A tryptophan on a short strand near the N-terminus marks this site on the dynein light chain of Nesidiocoris tenuis. A loop leads into the strand, and a leucine-rich helix lies alongside, making a largely hydrophobic surface for the nanobody (VHH) reviewed here. All structures and outcomes were computed, and none was tested experimentally.

Target sequence: MAPFCWVKFSDMSPEMQLDALSVALEGHQKFDSEMNLARHIKTRFDRKYRRFWHCTVGRDFGSYVSHVGKRFIYFHVDQYAILLFKSKSESRKESTNPIERVHHSGQT

Starting nanobody: QVQLVESGGGLVQAGGSLRLSCAASGSISFILSMGWYRQAPGKQRELVAAITSPRRIDYADSVKGRFTLSRDNAKNTVYLQMNSLKPEDTAVYYCNVRELRDYWGQGTQVTVSS

In silico complex, binder last:
């Protein structure tokens, strides 16, 4: 059966959300481990949307992160919870305030 | 293209039971939601039951406790078990799958006689 997907929270544009889902679905078919799936998603987003992205894949985890605005998504592909966000670039002193997000991967 | 095939509708007396099935075929990359809607004559299509996350099934208030939605994990198939049927449940029942857009089946008639 096709994977069930569920976006729990995102401040991304619709196009970026679709990219996150598509890359995750591709990796879900290709890789057996959470680590390899996380690497796949992070690497693809670094390539397309510039560094530095971070990705966590698991089943039950808490998280608390600072991220660049409009660069955060937390979603599920079947039982896997996937956290994907971008941290600030060192090349720029930003005038924007960082956004902090707190999530727990427990099923809801 | 995604195709949805409903089956299991028909005529049943009040208090009876029916089981609807919906098989999805074609290329489905992922599922955001899957379930059933219904439309009675002269009324708007309304949600009956849908799987909206791995552990969440949303039911219309009018069917809670009587209808049970389930899926076959080995197949792209959902089932709607309808128990304690009432004449008010008479409608065309439509299977729905949401990916980027909604896909609909052609509908199956359920008629509950008093």
């Amino acid at each position: 059966m096709a994977p069930f997907c569920w976006v729990k929270f995102s401040d991304m544009s619709p196009e970026m959300q679709l990219d996150a889902l598509s890359v995750a679905l591709e990796g879900h078919q290709k890789f057996d481990s959470e680590m390899n799936l996380a690497r796949h998603i992070k690497t693809r987003f670094d390539r397309k949307y510039r560094r530095f992205w971070h990705c966590t894949v698991g089943r039950d985890f808490g998280s608390y992160v600072s991220h660049v605005g409009k660069r955060f998504i937390y979603f599920h592909v079947d039982q896997y919870a996937i956290l994907l966000f971008k941290s600030k670039s060192e090349s720029r002193k930003e005038s924007t305030n960082p956004i902090e997000r707190v999530h727990h991967s427990g099923q809801t | 293209q995604v195709q949805l095939v409903e089956s299991g509708g028909g005529l049943v007396q009040a208090g009876g039971s029916l089981r609807l099935s919906c098989a999805a075929s074609g290329s489905i990359s992922f599922i955001l939601s899957m379930g059933w809607y219904r439309q009675a004559p002269g009324k708007q299509r309304e949600l009956v039951a849908a799987i909206t996350s791995p552990r969440r099934i949303d039911y219309a208030d009018s069917v809670k406790g009587r209808f049970t939605l389930s899926r076959d994990n080995a197949k792209n198939t959902v089932y709607l078990q309808m128990n304690s049927l009432k004449p008010e449940d008479t409608a065309v029942y439509y299977c729905n799958v949401r990916e980027l857009r909604d896909y609909w089946g052609q509908g199956t008639q359920v008629t509950v006689s008093s």

Numbering is sequential along each chain, with no antibody scheme. The site comprised the target's loop (M1 to F4), strand (C5 to K8) and helix (L18, L21, S22, L25). Each trial was made on, and compared with, the working design, meaning the best so far. Mutations always refer to the binder.

## Trial 1

I31F/I51M changed two residues lying against target F4. I31, in CDR1, also touched A2 and formed backbone hydrogen bonds with P3 and C5, while I51 belonged to CDR2. The pair was predicted to be harmless but no better, and was not kept. Both replacements preserved those contacts, and binder L100 reached target L18. These positions apparently had room for other large hydrophobic side chains.

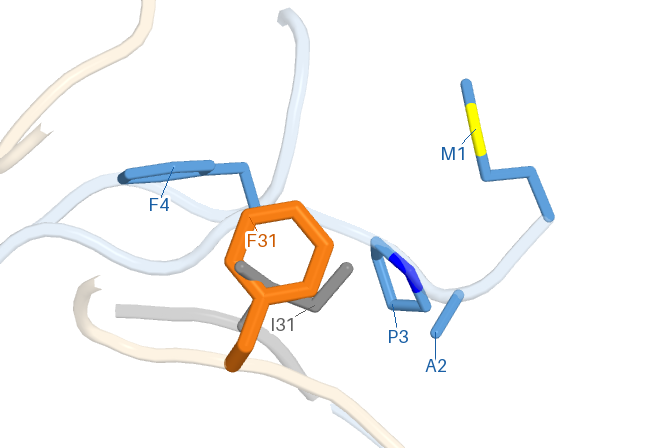
I31F beside target M1, A2, P3 and F4, with the old side chain gray, the new one orange and target residues blue. Here and below, any dashes link polar atoms that lie close in one sampled model; the text counts only contacts that most of the models share.

## Trial 2

F30I/L32I altered CDR1, where F30 rested against target C5 and L25, and L32 against C5. Predicted affinity decreased, and the binder could not be placed reliably. Isoleucine branches next to the backbone and may have fitted poorly at either position.

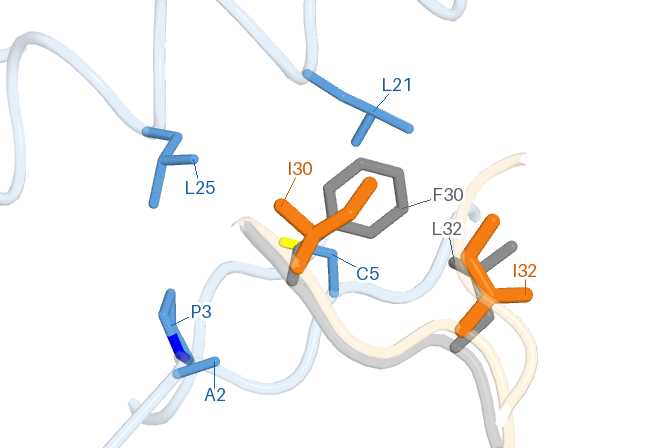
F30I/L32I with target A2, P3, C5, L21 and L25.

## Trial 3

I31V/S53F shortened the side chain touching target A2 and F4 and enlarged the CDR2 serine beside W6. The variant scored below the working design, with an uncertain binding mode. Valine may have covered too little of F4, or phenylalanine may have crowded W6.

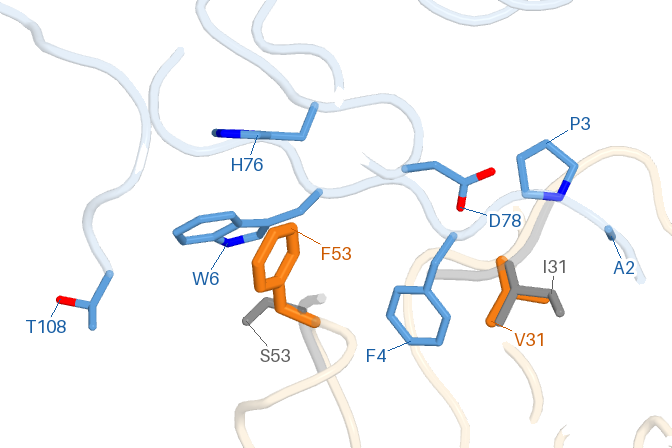
I31V/S53F with target A2, P3, F4, W6, H76, D78 and T108.

## Trial 4

F30L/S53F replaced the ring contacting target C5 and L25 and the serine contacting W6. This was a predicted loss, without a dependable model of the complex. S53F had now appeared in two losses, although leucine's shorter reach at 30 could also have contributed.

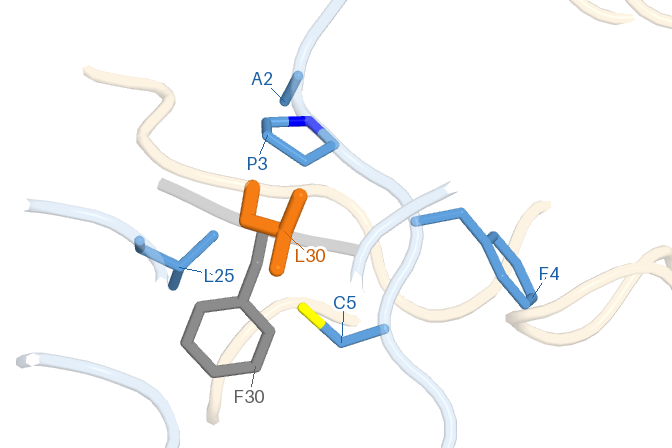
F30L, laid onto the earlier design's pose, with target A2, P3, F4, C5 and L25.

## Trial 5

I28W/L32I mutated the CDR1 residues touching target A2 and C5, respectively. The result was expected to be a weaker binder, and its position on the target was unresolved. Tryptophan may have been too bulky beside the loop, but L32I was equally suspect.

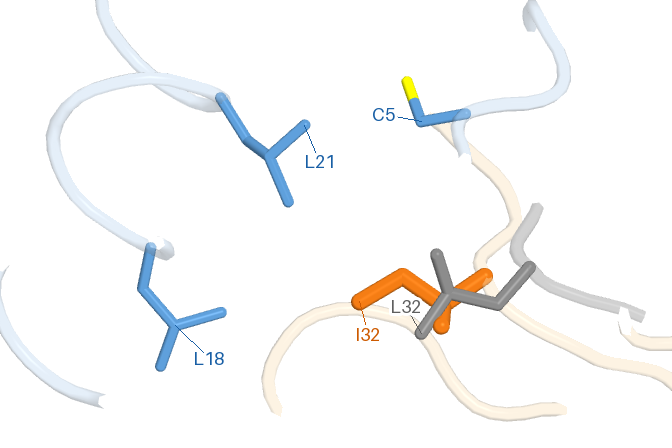
L32I with target C5, L18 and L21.

## Trial 6

F30I/R55G removed the ring against target C5 and L25, along with a CDR2 arginine that had no consistent partner. The combination was predicted to be harmful, and no reliable arrangement emerged. Lost packing at 30 was a plausible cause, though glycine could also have loosened CDR2.

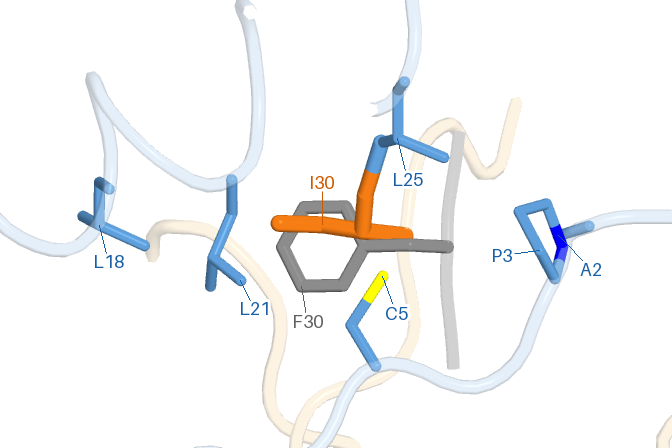
F30I with target A2, P3, C5, L18, L21 and L25.

## Trial 7

R55L/R56S removed two positive charges from CDR2, neither in lasting contact with the target. Predicted affinity was essentially unchanged, so the working design stood. The replacements also found no regular partners, suggesting that these side chains contributed little to the interface.

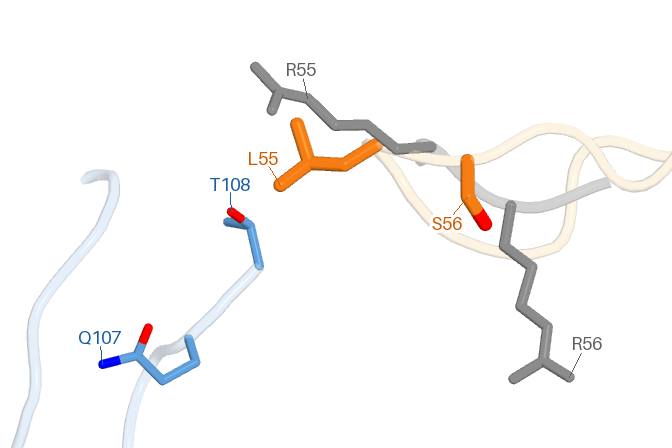
R55L/R56S with target Q107 and T108.

## Trial 8

S53N/P54A changed both CDR2 residues that leaned on target W6. The variant scored level with the working design and was set aside. N53 kept its contact, while A54 only grazed F4 and W6. New contacts from binder F30, N73 and L100 to target L21, M1 and L18, respectively, may have offset the missing proline ring.

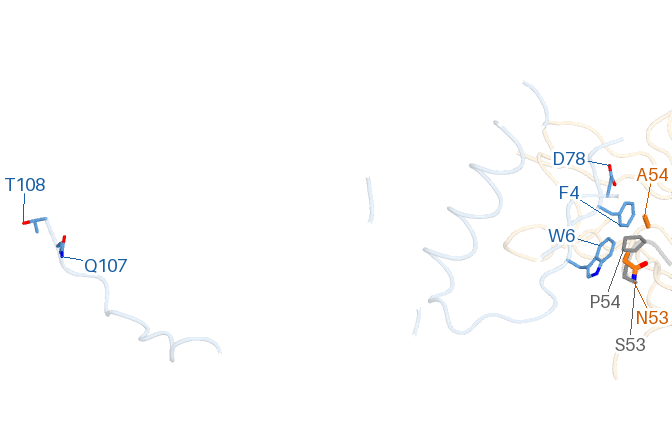
S53N/P54A with target F4, W6, D78, Q107 and T108.

## Trial 9

F30L/L32G reduced both side chains around target C5, the first of which also reached L25. Predicted affinity fell, and the modelled placement was unreliable. The pair probably left too little hydrophobic surface between the target's strand and helix.

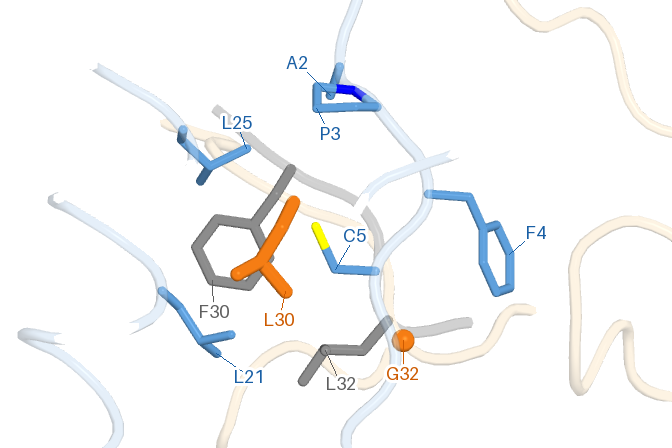
F30L/L32G with target A2, P3, F4, C5, L21 and L25.

## Trial 10

I31T/S53P changed the isoleucine against target A2 and F4 and the serine against W6. A predicted loss followed, with no trustworthy pose. Threonine brought a hydroxyl into a nonpolar contact, and proline restricted the CDR2 backbone. Either could have been responsible.

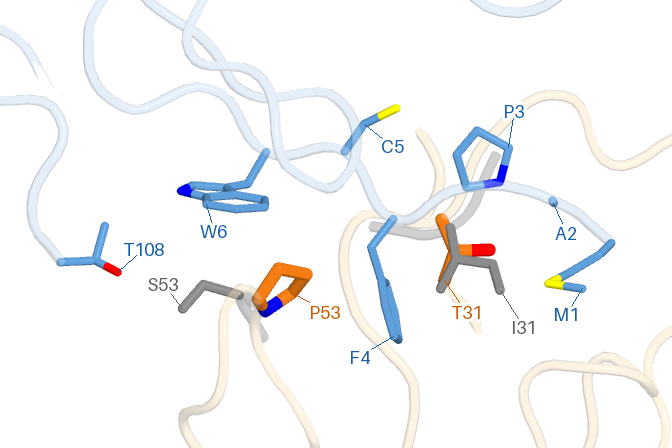
I31T/S53P with target M1, A2, P3, F4, C5, W6 and T108.

## Trial 11

S29K/S53E introduced charges at a CDR1 serine that brushed target A2, P3 and L25, and at the serine beside W6. Predicted affinity increased, and this became the working design. K29 stayed peripheral, whereas E53 kept the W6 contact and formed a salt bridge with target K8. That bridge was the likelier cause, since glutamate can lay its methylenes along a ring while presenting its charge beyond it. Neither mutation was tested alone.

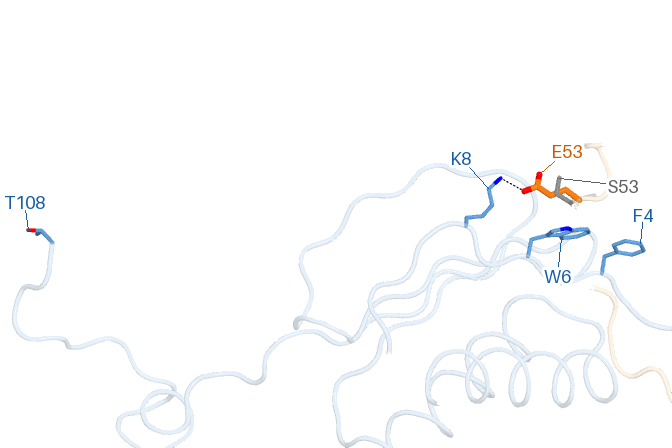
S53E with target F4, W6, K8 and T108.

## Trial 12

F30I/I51V trimmed the residues touching target C5 and L25, and F4, respectively. The variant scored far below the working design and could not be positioned with confidence. Shrinking both may have weakened packing on the two sides of the target's N-terminal segment at once.

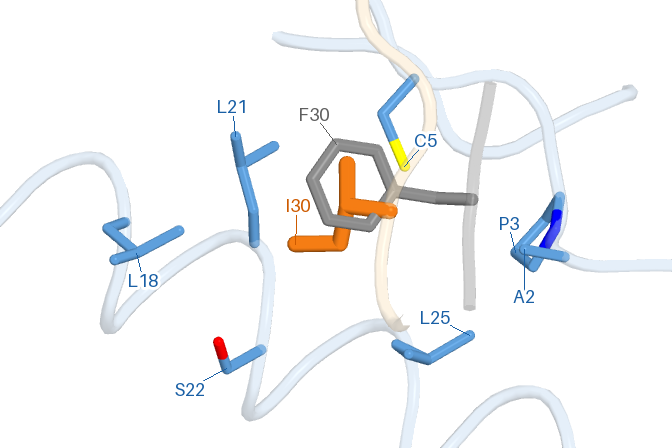
F30I with target A2, P3, C5, L18, L21, S22 and L25.

## Trial 13

S33W/I51G enlarged a CDR1 serine that skimmed target F4 and removed the isoleucine side chain against the same ring. This was predicted to be very harmful, leaving the binding mode undefined. Tryptophan may have occupied space that F4 needed, while glycine offered it no support.

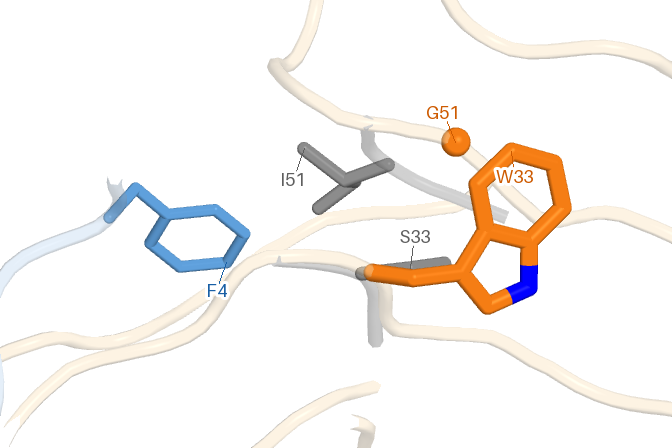
S33W/I51G, laid onto the earlier design's pose, with target F4.

## Trial 14

F30I/P54E replaced the ring against target C5 and L25 and the proline against W6. It was expected to be a much weaker binder, and no convincing complex was modelled. Alanine at 54 had been tolerated alongside S53N, so lost rigidity alone seemed an unlikely explanation. A second negative charge beside E53, the recurring F30I, or both may have mattered.

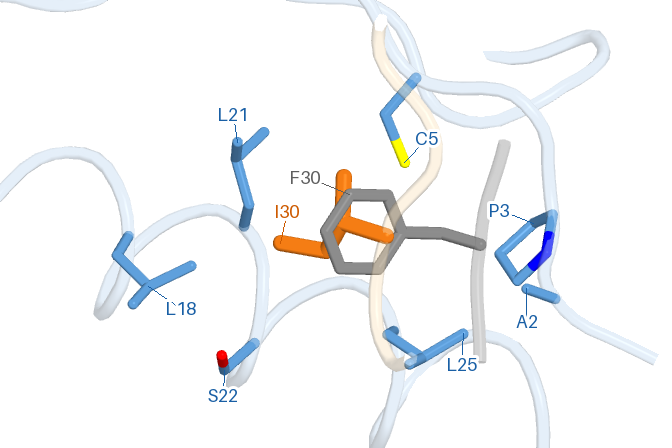
F30I with target A2, P3, C5, L18, L21, S22 and L25.

## Trial 15

F30M/L100F changed the CDR1 contact with target C5 and L25 and a CDR3 leucine that by now touched L18. The variant scored above the working design and replaced it. M30 retained both partners, and F100 met S22 as well as L18. Long, unbranched methionine may have fitted where isoleucine and leucine could not, while the new ring covered more helix. Their separate contributions remained unknown.

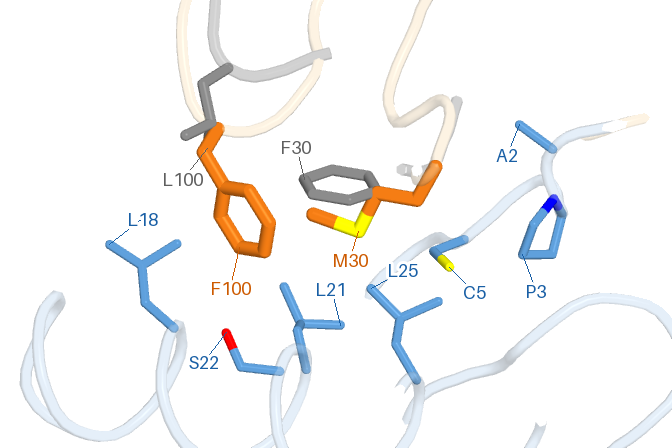
F30M/L100F with target A2, P3, C5, L18, L21, S22 and L25.

## Trial 16

L32M/D58E lengthened the leucine against target C5 and a CDR2 aspartate with no persistent target contact. The pair gave a predicted gain and was carried forward. M32 now lay against L21 instead of C5, while E58 remained unengaged. Methionine's reach to the helix, greater than that of isoleucine or glycine, was the more plausible explanation.

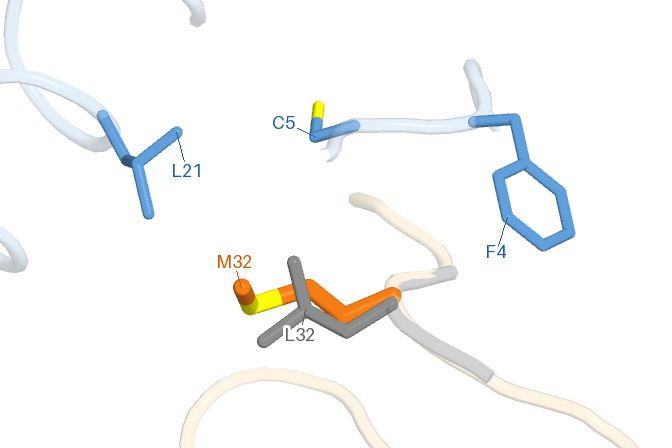
L32M with target F4, C5 and L21.

## Trial 17

I28L/E99G reshaped the side chain touching target A2 and removed a CDR3 glutamate that had no stable partner. Predicted affinity rose, and both mutations were kept. L28 still met A2 and G99 made no regular contact, but binder F100 now reached target L25. Glycine may have let its neighbor settle farther along the helix, although I28L could have contributed.

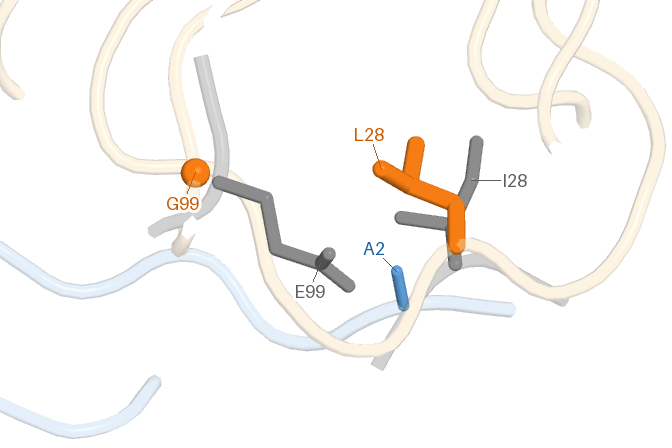
I28L/E99G with target A2.

## The final design and what the target wants

The best design came from trial 17 and carried I28L/S29K/F30M/L32M/S53E/D58E/E99G/L100F. It was expected to be a far stronger binder than the start, with a confidently modelled interface.

Final nanobody: QVQLVESGGGLVQAGGSLRLSCAASGSLKMIMSMGWYRQAPGKQRELVAAITEPRRIEYADSVKGRFTLSRDNAKNTVYLQMNSLKPEDTAVYYCNVRGFRDYWGQGTQVTVSS

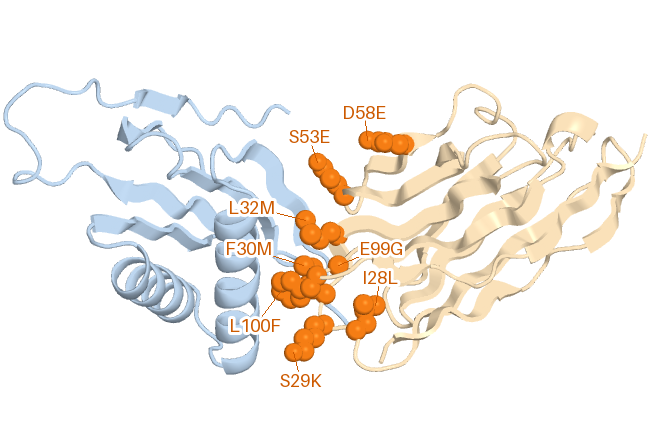
The final complex, with the target pale blue, the binder pale orange and side chains that differ from the start as orange spheres.

The predictions favored a CDR1 whose backbone paired with target P3 and C5 at position 31. Target F4 was surrounded by binder I31, I51, P54 and framework R71, and sizeable hydrophobic residues suited 31 and 51. Leucine at 28 covered A2.

Toward the helix, the predictions favored flexible methionines at 30, against C5 and L25, and at 32, against L21. They also favored phenylalanine at 100, spanning L21, S22 and L25, with glycine before it. Beside W6, the preferred arrangement was proline at 54 and glutamate at 53, reaching target K8. Binder positions 55 and 56 appeared permissive.

Mutations came in pairs, so the warnings are provisional. The predictions disfavored variants with isoleucine or leucine at 30, isoleucine or glycine at 32, smaller residues at 31 or 51, tryptophan at 28 or 33, phenylalanine or proline at 53, and glutamate at 54.